# Varying an antibody Fv against a DUF1330 protein

The target is a bacterial DUF1330 domain-containing protein.

Target sequence: MAKAYLISIYSEIHDTEKLKAYAADALPALQAHGATPLARGSEIVSKEGNKPLRAVVMEFDSMEAAKKAYGSEEYKGALAKLEGGVERQLFLIEGL

Starting Fv, numbered sequentially along each chain: VH: QITLKESGPTLVKPTQTLTLTCTFSGFSLDTYGIKASWIRQPPGKALEWLASINDNDKKRYNPSLKSRLTVTKDTSKNQVVLTMTNMDPVDTATYYCARERTGYFDYWGQGTLVTVSS VL: DIQMTQSPSSLSTSVGDRVTITCRASQDVSDNLAWYQQKPGKAPKLLIYDASTLQSGVASRFSGSGSGTDFTFTISSLQPEDVATYFCQQGYITARTFGQGTKLEIK

Here is the predicted structure of the unmutated complex.
């Protein structure tokens, strides 16, 4: 069964306190549903295009697991704390 | 060559609305990931960021001035317009437009001094 | 809001000397820190972005280092044309903020 990845790429940070509050809840919420953090932070070497402010890569055992984690009540609670605090692309992608 | 030029009035009275236009040459405001920004500098003081508008027309404002600021973009004219309401003598400054990359300003206009007085 | 504090506020030194200016952010700004030069009556000119990357066309005597909250700007050998005010600026959060500037003179 193919792995799946939650990828988050931040382009703007409006409110660092909201981001901290979100991150404190979001990481445990995703890990409770099988997430393995592979990359998480701001130490980014940009090669092309605009440099991201922050990036996150989380691995799941399957796309089904990733979707379940994203839709969980725990994760929704974390998302509420982030509202309006950042601009980012967040997506799930199936592994090879 | 990339150039930016501010235009608008140099003298306004207290309570009036300031409207400044920045005209860009040498690149398109539609360029992916590019922002146009307004920054001011009171005489002898630090630079203060006012507003930005990106290639997708998303707008950002300095929180302390948000209620007084509007930024708009006209891509067909390659222009960005700043409007600042209820001008006061403390708003006397040189107003710059600048091209913003990811968190830094790589090209600046020459600036226009706006004096607010009776 | 992230405050940017520069030190020193002014500096007078000789041609050929090494110049060091520091900038401290009130919060972690990663490497999202830029340095500008401003001559009297002129617009700022970008020298360094991302803490240490030299802007194209800028002389190699200018350099920057640091990350997080503490940043350093250096002129390895001061030239007469370097008389100016220098500013740092954080680009980490949306509300961009600038240091108050360091006025550099030749004695």
């Amino acid at each position: 069964m193919a792995k799946a990845y939650l990828i988050s790429i931040y382009s703007e940070i409006h409110d660092t306190e909201k981001l901290k509050a979100y991150a404190a809840d979001a990481l445990p919420a995703l890990q409770a549903h099988g997430a393995t953090p592979l990359a998480r932070g701001s130490e980014i070497v940009s090669k092309e295009g605009n440099k991201p402010l922050r990036a996150v890569v989380m691995e799941f055992d399957s796309m089904e697991a990733a979707k379940k984690a994203y839709g969980s009540e725990e994760y929704k609670g974390a998302l509420a704390k982030l509202e309006g605090g950042v601009e980012r692309q967040l997506f799930l992608i199936e592994g090879l | 060559q990339i150039t930016l030029k501010e235009s608008g009035p140099t003298l306004v009275k207290p309570t009036q609305t300031l409207t400044l236009t920045c005209t860009f040459s040498g690149f398109s405001l539609d360029t992916y990931g590019i922002k146009a920004s307004w920054i001011r500098q009171p005489p002898g003081k630090a630079l203060e960021w006012l507003a930005s508008i990106n290639d997708n027309d998303k707008k950002r404002y300095n929180p302390s001035l948000k209620s007084r600021l509007t930024v708009t973009k006209d891509t067909s004219k390659n222009q960005v317009v700043l409007t600042m309401t209820n001008m006061d003598p403390v708003d006397t400054a040189t107003y710059y437009c600048a091209r913003e990359r990811t968190g830094y300003f790589d090209y600046w206009g020459q600036g226009t001094l706006v004096t607010v007085s009776s | 809001d992230i405050q940017m504090t520069q030190s020193p506020s002014s500096l007078s030194t000789s041609v050929g000397d090494r110049v060091t200016i520091t900038c401290r952010a009130s919060q972690d700004v990663s490497d999202n820190l830029a340095w500008y030069q401003q001559k009297p009556g002129k617009a700022p000119k970008l020298l360094i972005y991302d803490a240490s990357t030299l802007q194209s066309g800028v002389a190699s005597r200018f350099s920057g280092s640091g990350s997080g909250t503490d940043f350093t700007f250096t002129i390895s050998s001061l030239q007469p044309e370097d008389v100016a005010t220098y500013f740092c600026q954080q680009g980490y959060i949306t509300a961009r903020t600038f240091g108050q500037g360091t006025k550099l003179e030749i004695k």

Every structure and binding effect described here is computed, not measured.

## Variant 1

Changing heavy-chain Arg60 to Gln and light-chain Thr94 to Ser makes predicted binding far weaker. In the starting design, Arg60 forms salt bridges with target Glu12 and Glu87, while Thr94 hydrogen-bonds to target Ile13 and His14. The variant cannot be placed reliably on the target, so its contacts are unknown, and neither change can be blamed alone.

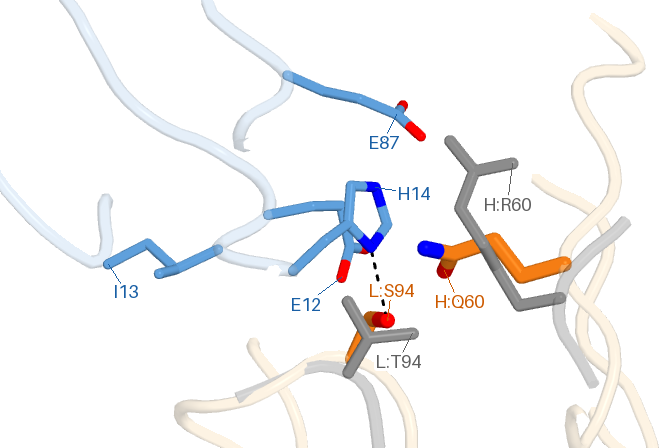
Light-chain Thr94 to Ser and heavy-chain Arg60 to Gln, with old side chains gray, new ones orange, and target Glu12, Ile13, His14 and Glu87 blue. These views use one predicted model apiece and draw its polar contacts as dashes; the text goes by what most predictions agree on, which may be fewer bonds.

## Variant 2

With light-chain Asp50 to Glu and Thr94 to Asn, predicted affinity is much lower. Asp50 only grazes target Lys51, making the well-connected Thr94 the likelier cause, but no dependable model of the complex confirms this. The starting design remains the current lead.

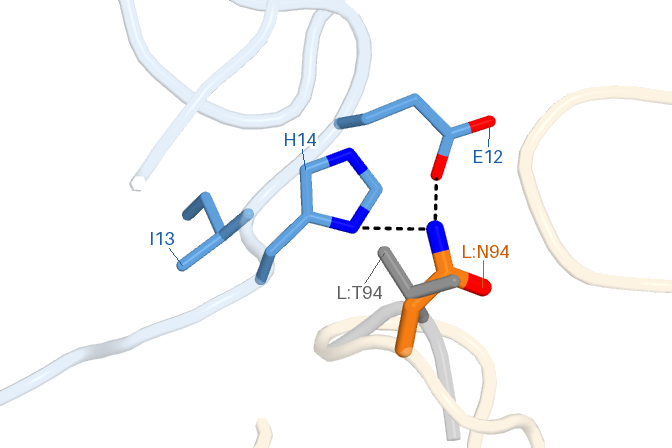
Light-chain Thr94 to Asn, beside target Glu12, Ile13 and His14.

## Variant 3

Heavy-chain Arg60 to Tyr increases predicted affinity. The arginine's salt bridges give way to a ring that lies against target Glu12, His14 and Glu87, with a hydrogen bond to Glu87. Light-chain Thr94 also gains a hydrogen bond to target Glu12. Broad packing with a polar tip seems to suit this patch better than charge. This variant becomes the current lead.

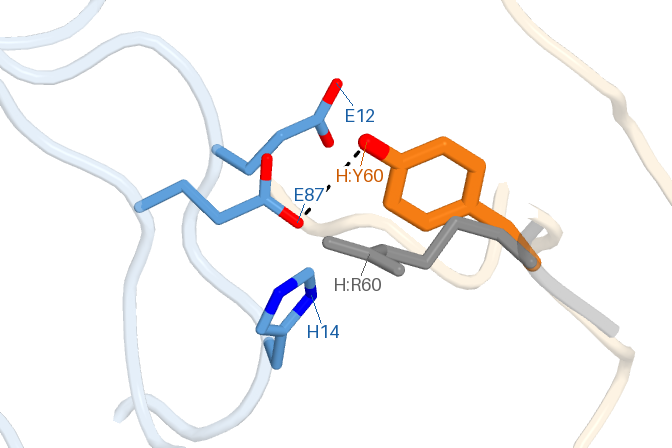
Heavy-chain Arg60 to Tyr, with target Glu12, His14 and Glu87.

## Variant 4

Heavy-chain Lys35 to Gln weakens predicted binding. The lysine forms a salt bridge with target Glu12, which the shorter, neutral glutamine scarcely reaches. Light-chain Arg96 pairs with that glutamate instead, apparently without making up the loss.

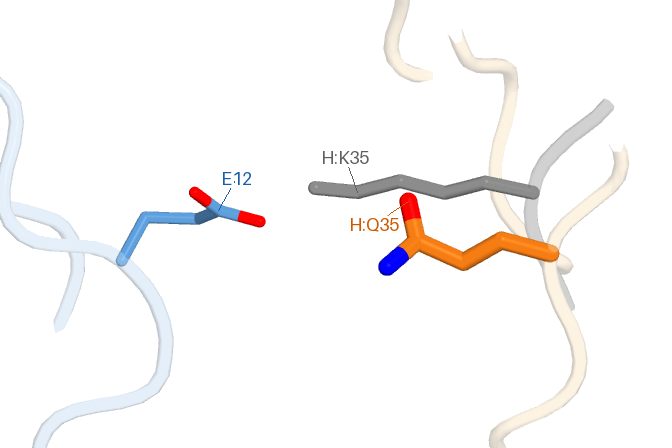
Heavy-chain Lys35 to Gln, near target Glu12.

## Variant 5

When heavy-chain Tyr32 changes to Lys and Thr102 to Asn, predicted binding is stronger. Position 32 makes no lasting target contact in either form. In CDR-H3, Thr102 merely brushes target Asn50, Lys51 and Leu53, whereas Asn102 hydrogen-bonds to the backbone of Lys51. That bond is a plausible source of the gain, though the changes are not tested separately. Both enter the current lead.

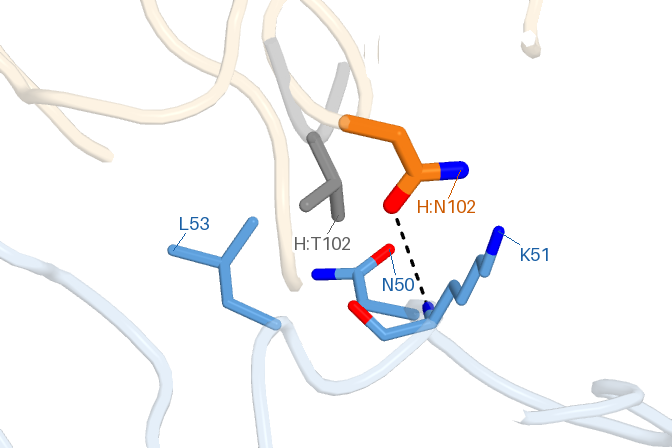
Heavy-chain Thr102 to Asn, with target Asn50, Lys51 and Leu53.

## Variant 6

Light-chain Gln27 to Trp and Asp50 to Tyr leave predicted affinity about the same. In the current lead, Gln27 hydrogen-bonds to target Thr16, and Asp50 now forms a salt bridge with target Lys51. The aromatic replacements rest against the same partners, perhaps trading polar bonds for packing of similar worth. Neither is kept.

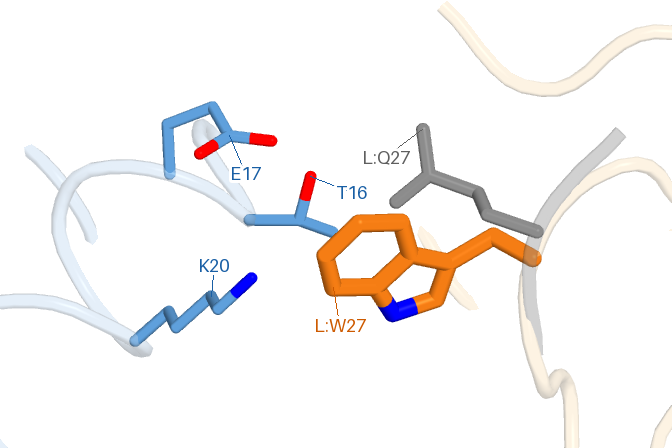
Light-chain Gln27 to Trp, near target Thr16, Glu17 and Lys20.

## Variant 7

Light-chain Arg96 to Asn decreases predicted affinity sharply. Direct contacts explain little, since this CDR-L3 arginine only skims target Glu12 and the asparagine has no stable partner. Elsewhere, heavy-chain Lys58 and Tyr60 lose their packing against target Glu87, and Tyr60 moves its hydrogen bond to target Glu12. Arg96 may therefore help hold its neighbors in place.

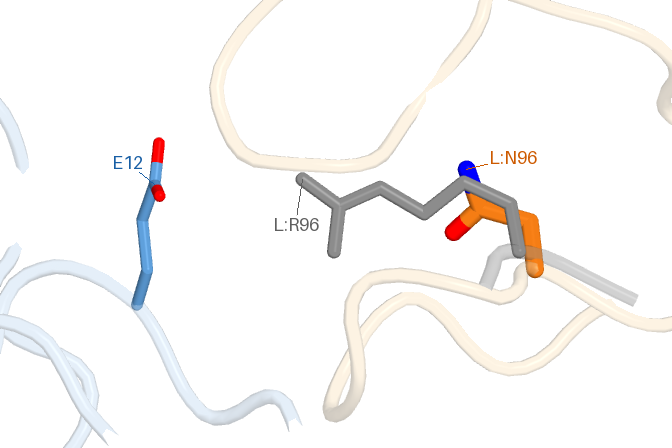
Light-chain Arg96 to Asn, near target Glu12.

## Variant 8

Pairing heavy-chain Asn102 to Tyr with light-chain Tyr92 to Met gives lower predicted affinity. Position 102 exchanges its hydrogen bond to the backbone of target Lys51 for packing against target Asn50. Met92 preserves the contact with target Ile13, and light-chain Ile93 gains one with target Thr16. The lost bond, the lost ring at position 92, or both could be responsible.

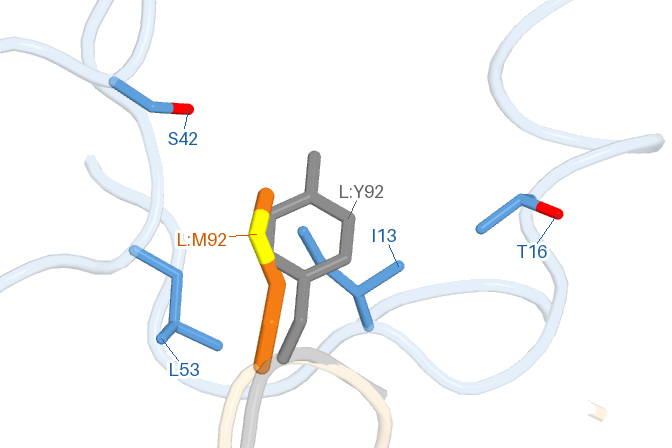
Light-chain Tyr92 to Met, with target Ile13, Thr16, Ser42 and Leu53.

## Variant 9

After heavy-chain Asn102 changes to Gly and light-chain Thr94 to Asn, predicted binding is much weaker. Glycine gives up the bond to target Lys51. Asn94 retains the backbone pairing with target Ile13 and the bond to Glu12, but loses the threonine's other hydrogen bonds, to Ile13 and His14. New contacts elsewhere, with target Thr16, Asn50 and Leu53, do not compensate. Either change may carry the cost.

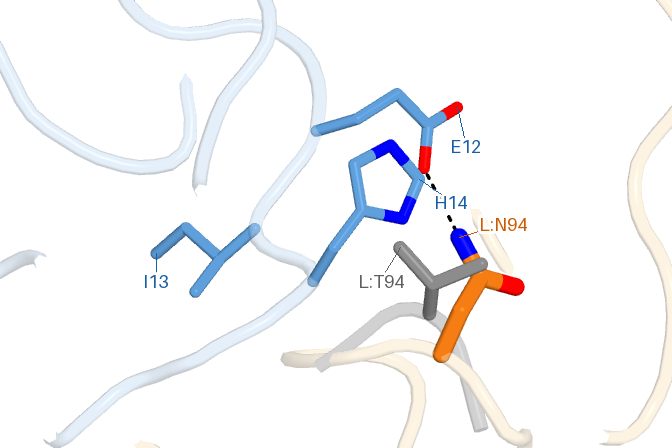
Light-chain Thr94 to Asn, with target Glu12, Ile13 and His14.

## Variant 10

Heavy-chain Lys32 to Ser and Arg101 to Gly have little effect on predicted affinity. Neither original residue engages the target consistently, and Ser32 makes only glancing contact with target Asn50, so there is probably little to lose. The current lead stands.

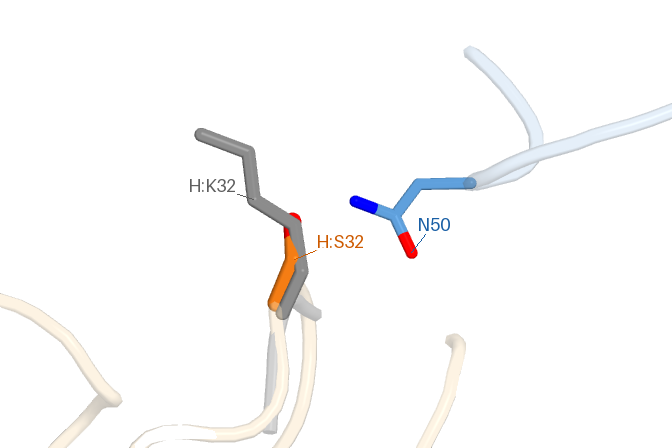
Heavy-chain Lys32 to Ser, near target Asn50.

## Variant 11

With light-chain Asp31 to Leu and Tyr92 to Arg, predicted binding is essentially unchanged. Leucine forfeits the aspartate's salt bridge with target Lys51. Arg92 replaces packing against target Ile13 with hydrogen bonds to target Ser42 and the backbone of Leu53. Gains and losses may cancel, and neither change is carried forward.

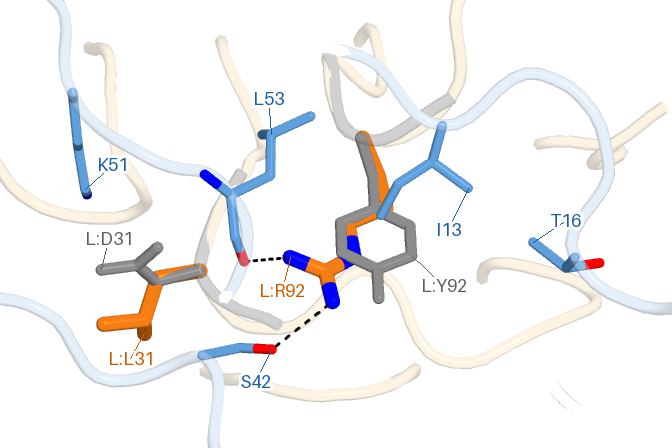
Light-chain Tyr92 to Arg and Asp31 to Leu, with target Ile13, Ser42, Lys51 and Leu53.

## Variant 12

Heavy-chain Gly33 to Tyr and light-chain Ser30 to Tyr give higher predicted affinity. In the current lead, Gly33 hardly meets target Asn50, and Ser30 hardly meets target Ser42. Tyr33 now lies against target Gly49 and Asn50, and Tyr30 against Ser42. In the light chain, Asn32 also gains a hydrogen bond to target Lys51, Asp50 packs against that lysine, and Tyr92 reaches target Leu53. The rings appear to fill space that small residues leave open, and both join the current lead.

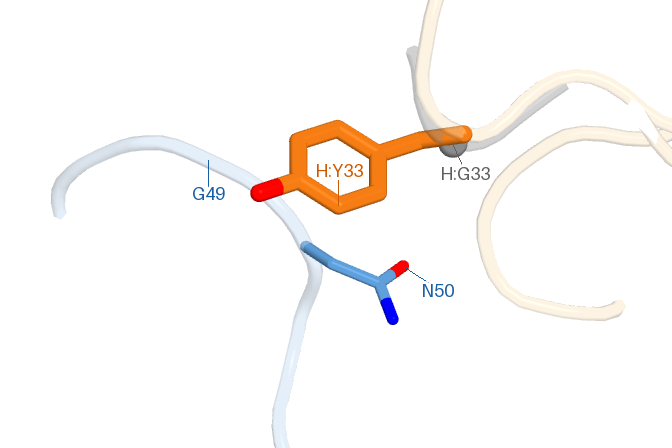
Heavy-chain Gly33 to Tyr, beside target Gly49 and Asn50.

## Variant 13

Changing light-chain Tyr30 to Gln decreases predicted affinity. Glutamine does not maintain the contact with target Ser42, and light-chain Tyr92 loses its packing against target Leu53. This single change suggests that the Tyr30 ring contributes in its own right, partly by supporting Tyr92.

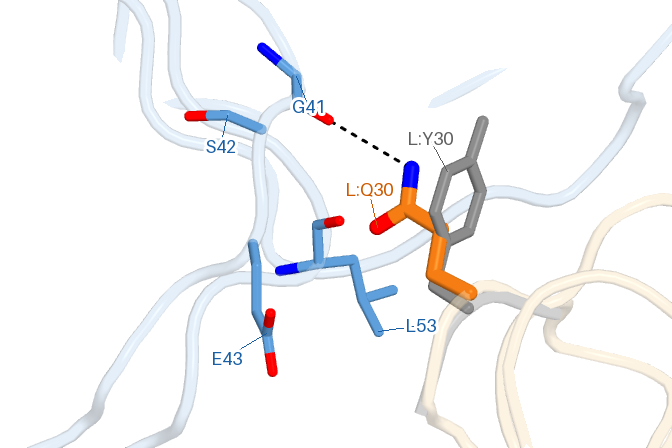
Light-chain Tyr30 to Gln, near target Gly41, Ser42, Glu43 and Leu53.

## Variant 14

Heavy-chain Tyr33 to His leaves predicted binding much as it is. Histidine loses the contact with target Gly49 but still rests against target Asn50 and adds a hydrogen bond to it. A smaller polar ring seems to serve about equally well, and Tyr33 stays.

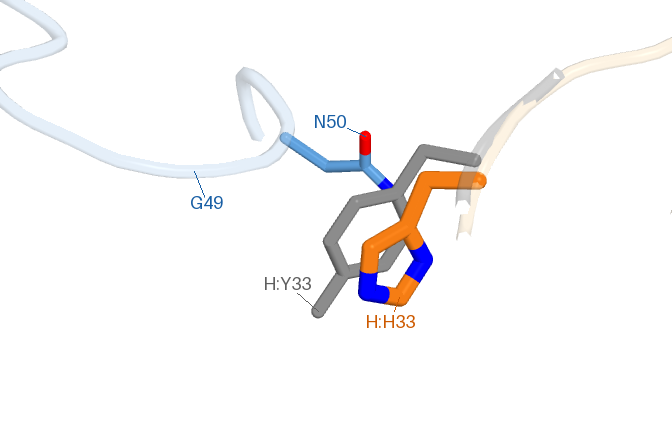
Heavy-chain Tyr33 to His, beside target Gly49 and Asn50.

## Variant 15

With heavy-chain Lys35 to Tyr, predicted affinity is lower. A hydrogen bond replaces the salt bridge to target Glu12, and light-chain Arg96 again pairs with that glutamate. Because glutamine and tyrosine both fall short, positive charge at position 35 probably matters.

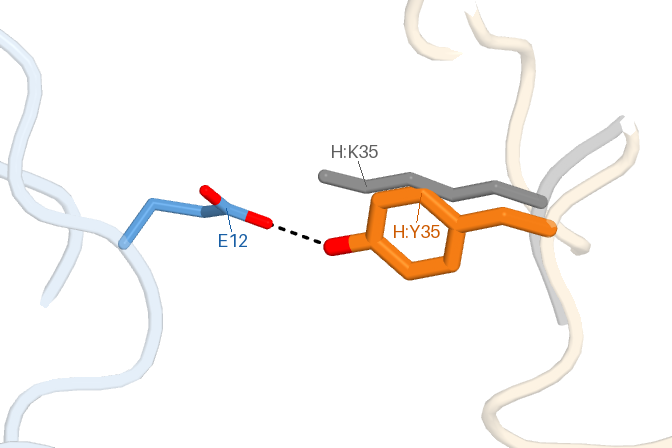
Heavy-chain Lys35 to Tyr, near target Glu12.

## Variant 16

Light-chain Tyr92 to His makes predicted binding weaker. Tyrosine lies against target Ile13 and Leu53, while histidine only grazes them. The smaller, more polar ring is likely a poorer match for these hydrophobic side chains.

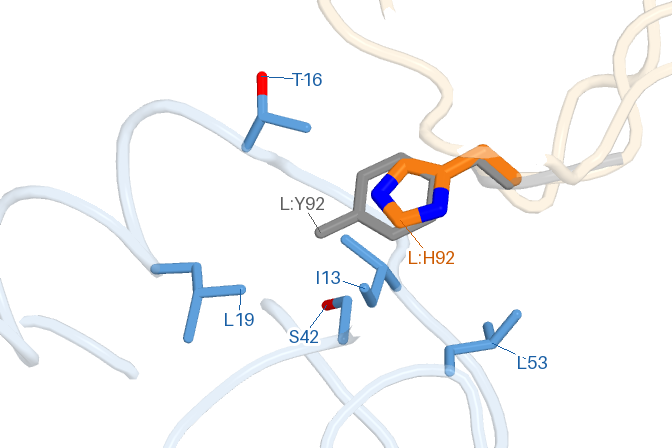
Light-chain Tyr92 to His, with target Ile13, Thr16, Leu19, Ser42 and Leu53.

## Variant 17

When light-chain Thr94 changes to Ile, predicted affinity holds roughly steady. The side-chain hydrogen bonds disappear, but backbone pairing with target Ile13 and packing against target His14 persist, and light-chain Arg96 gains a salt bridge to target Glu12. The beta-branched shape that Thr and Ile share, and Ser and Asn lack, may matter more than the hydroxyl. Thr94 is retained.

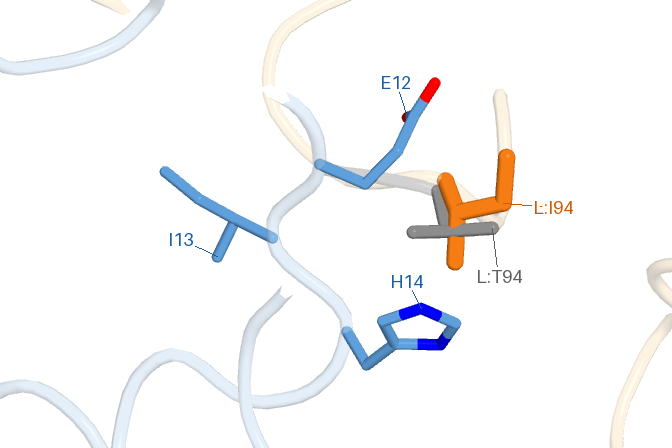
Light-chain Thr94 to Ile, beside target Glu12, Ile13 and His14.

## What the predictions favor

Variant 12 is the best overall, with far stronger predicted binding than the start. It carries heavy-chain Tyr32 to Lys, Gly33 to Tyr, Arg60 to Tyr and Thr102 to Asn, plus light-chain Ser30 to Tyr.

Final sequence: VH: QITLKESGPTLVKPTQTLTLTCTFSGFSLDTKYIKASWIRQPPGKALEWLASINDNDKKYYNPSLKSRLTVTKDTSKNQVVLTMTNMDPVDTATYYCARERNGYFDYWGQGTLVTVSS VL: DIQMTQSPSSLSTSVGDRVTITCRASQDVYDNLAWYQQKPGKAPKLLIYDASTLQSGVASRFSGSGSGTDFTFTISSLQPEDVATYFCQQGYITARTFGQGTKLEIK

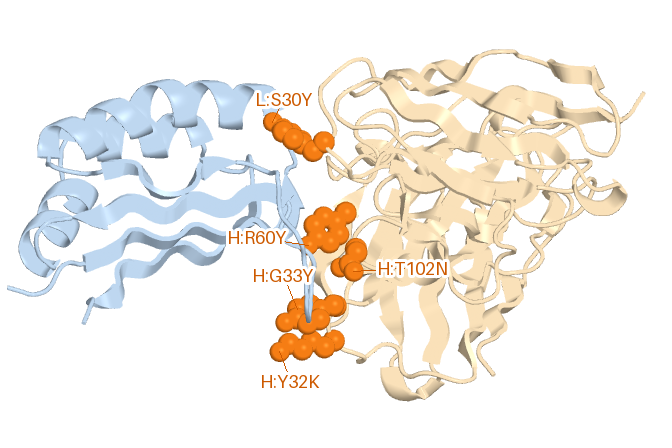
The final complex, with the target pale blue, the binder pale orange and side chains that differ from the start as orange spheres.

Around target Glu12, Ile13, His14 and Glu87, the predictions favor a positive charge at heavy-chain 35, tyrosine at heavy-chain 60, a supporting arginine at light-chain 96, and threonine or isoleucine at light-chain 94.

Rings are favored nearby: tyrosine at light-chain 30 against target Ser42, tyrosine at light-chain 92 across target Ile13 and Leu53, and tyrosine or histidine at heavy-chain 33 against target Asn50. Target Lys51 is met by polar partners, namely heavy-chain Asn102 and light-chain Asp31, Asn32 and Asp50, although each aspartate is replaceable within a paired change.

The predictions disfavor a neutral residue at heavy-chain 35 and, in the light chain, glutamine at 30, histidine at 92 and especially asparagine at 96. Replacing heavy-chain Asn102, or placing serine or asparagine at light-chain 94, also looks costly, though that evidence comes only from paired changes.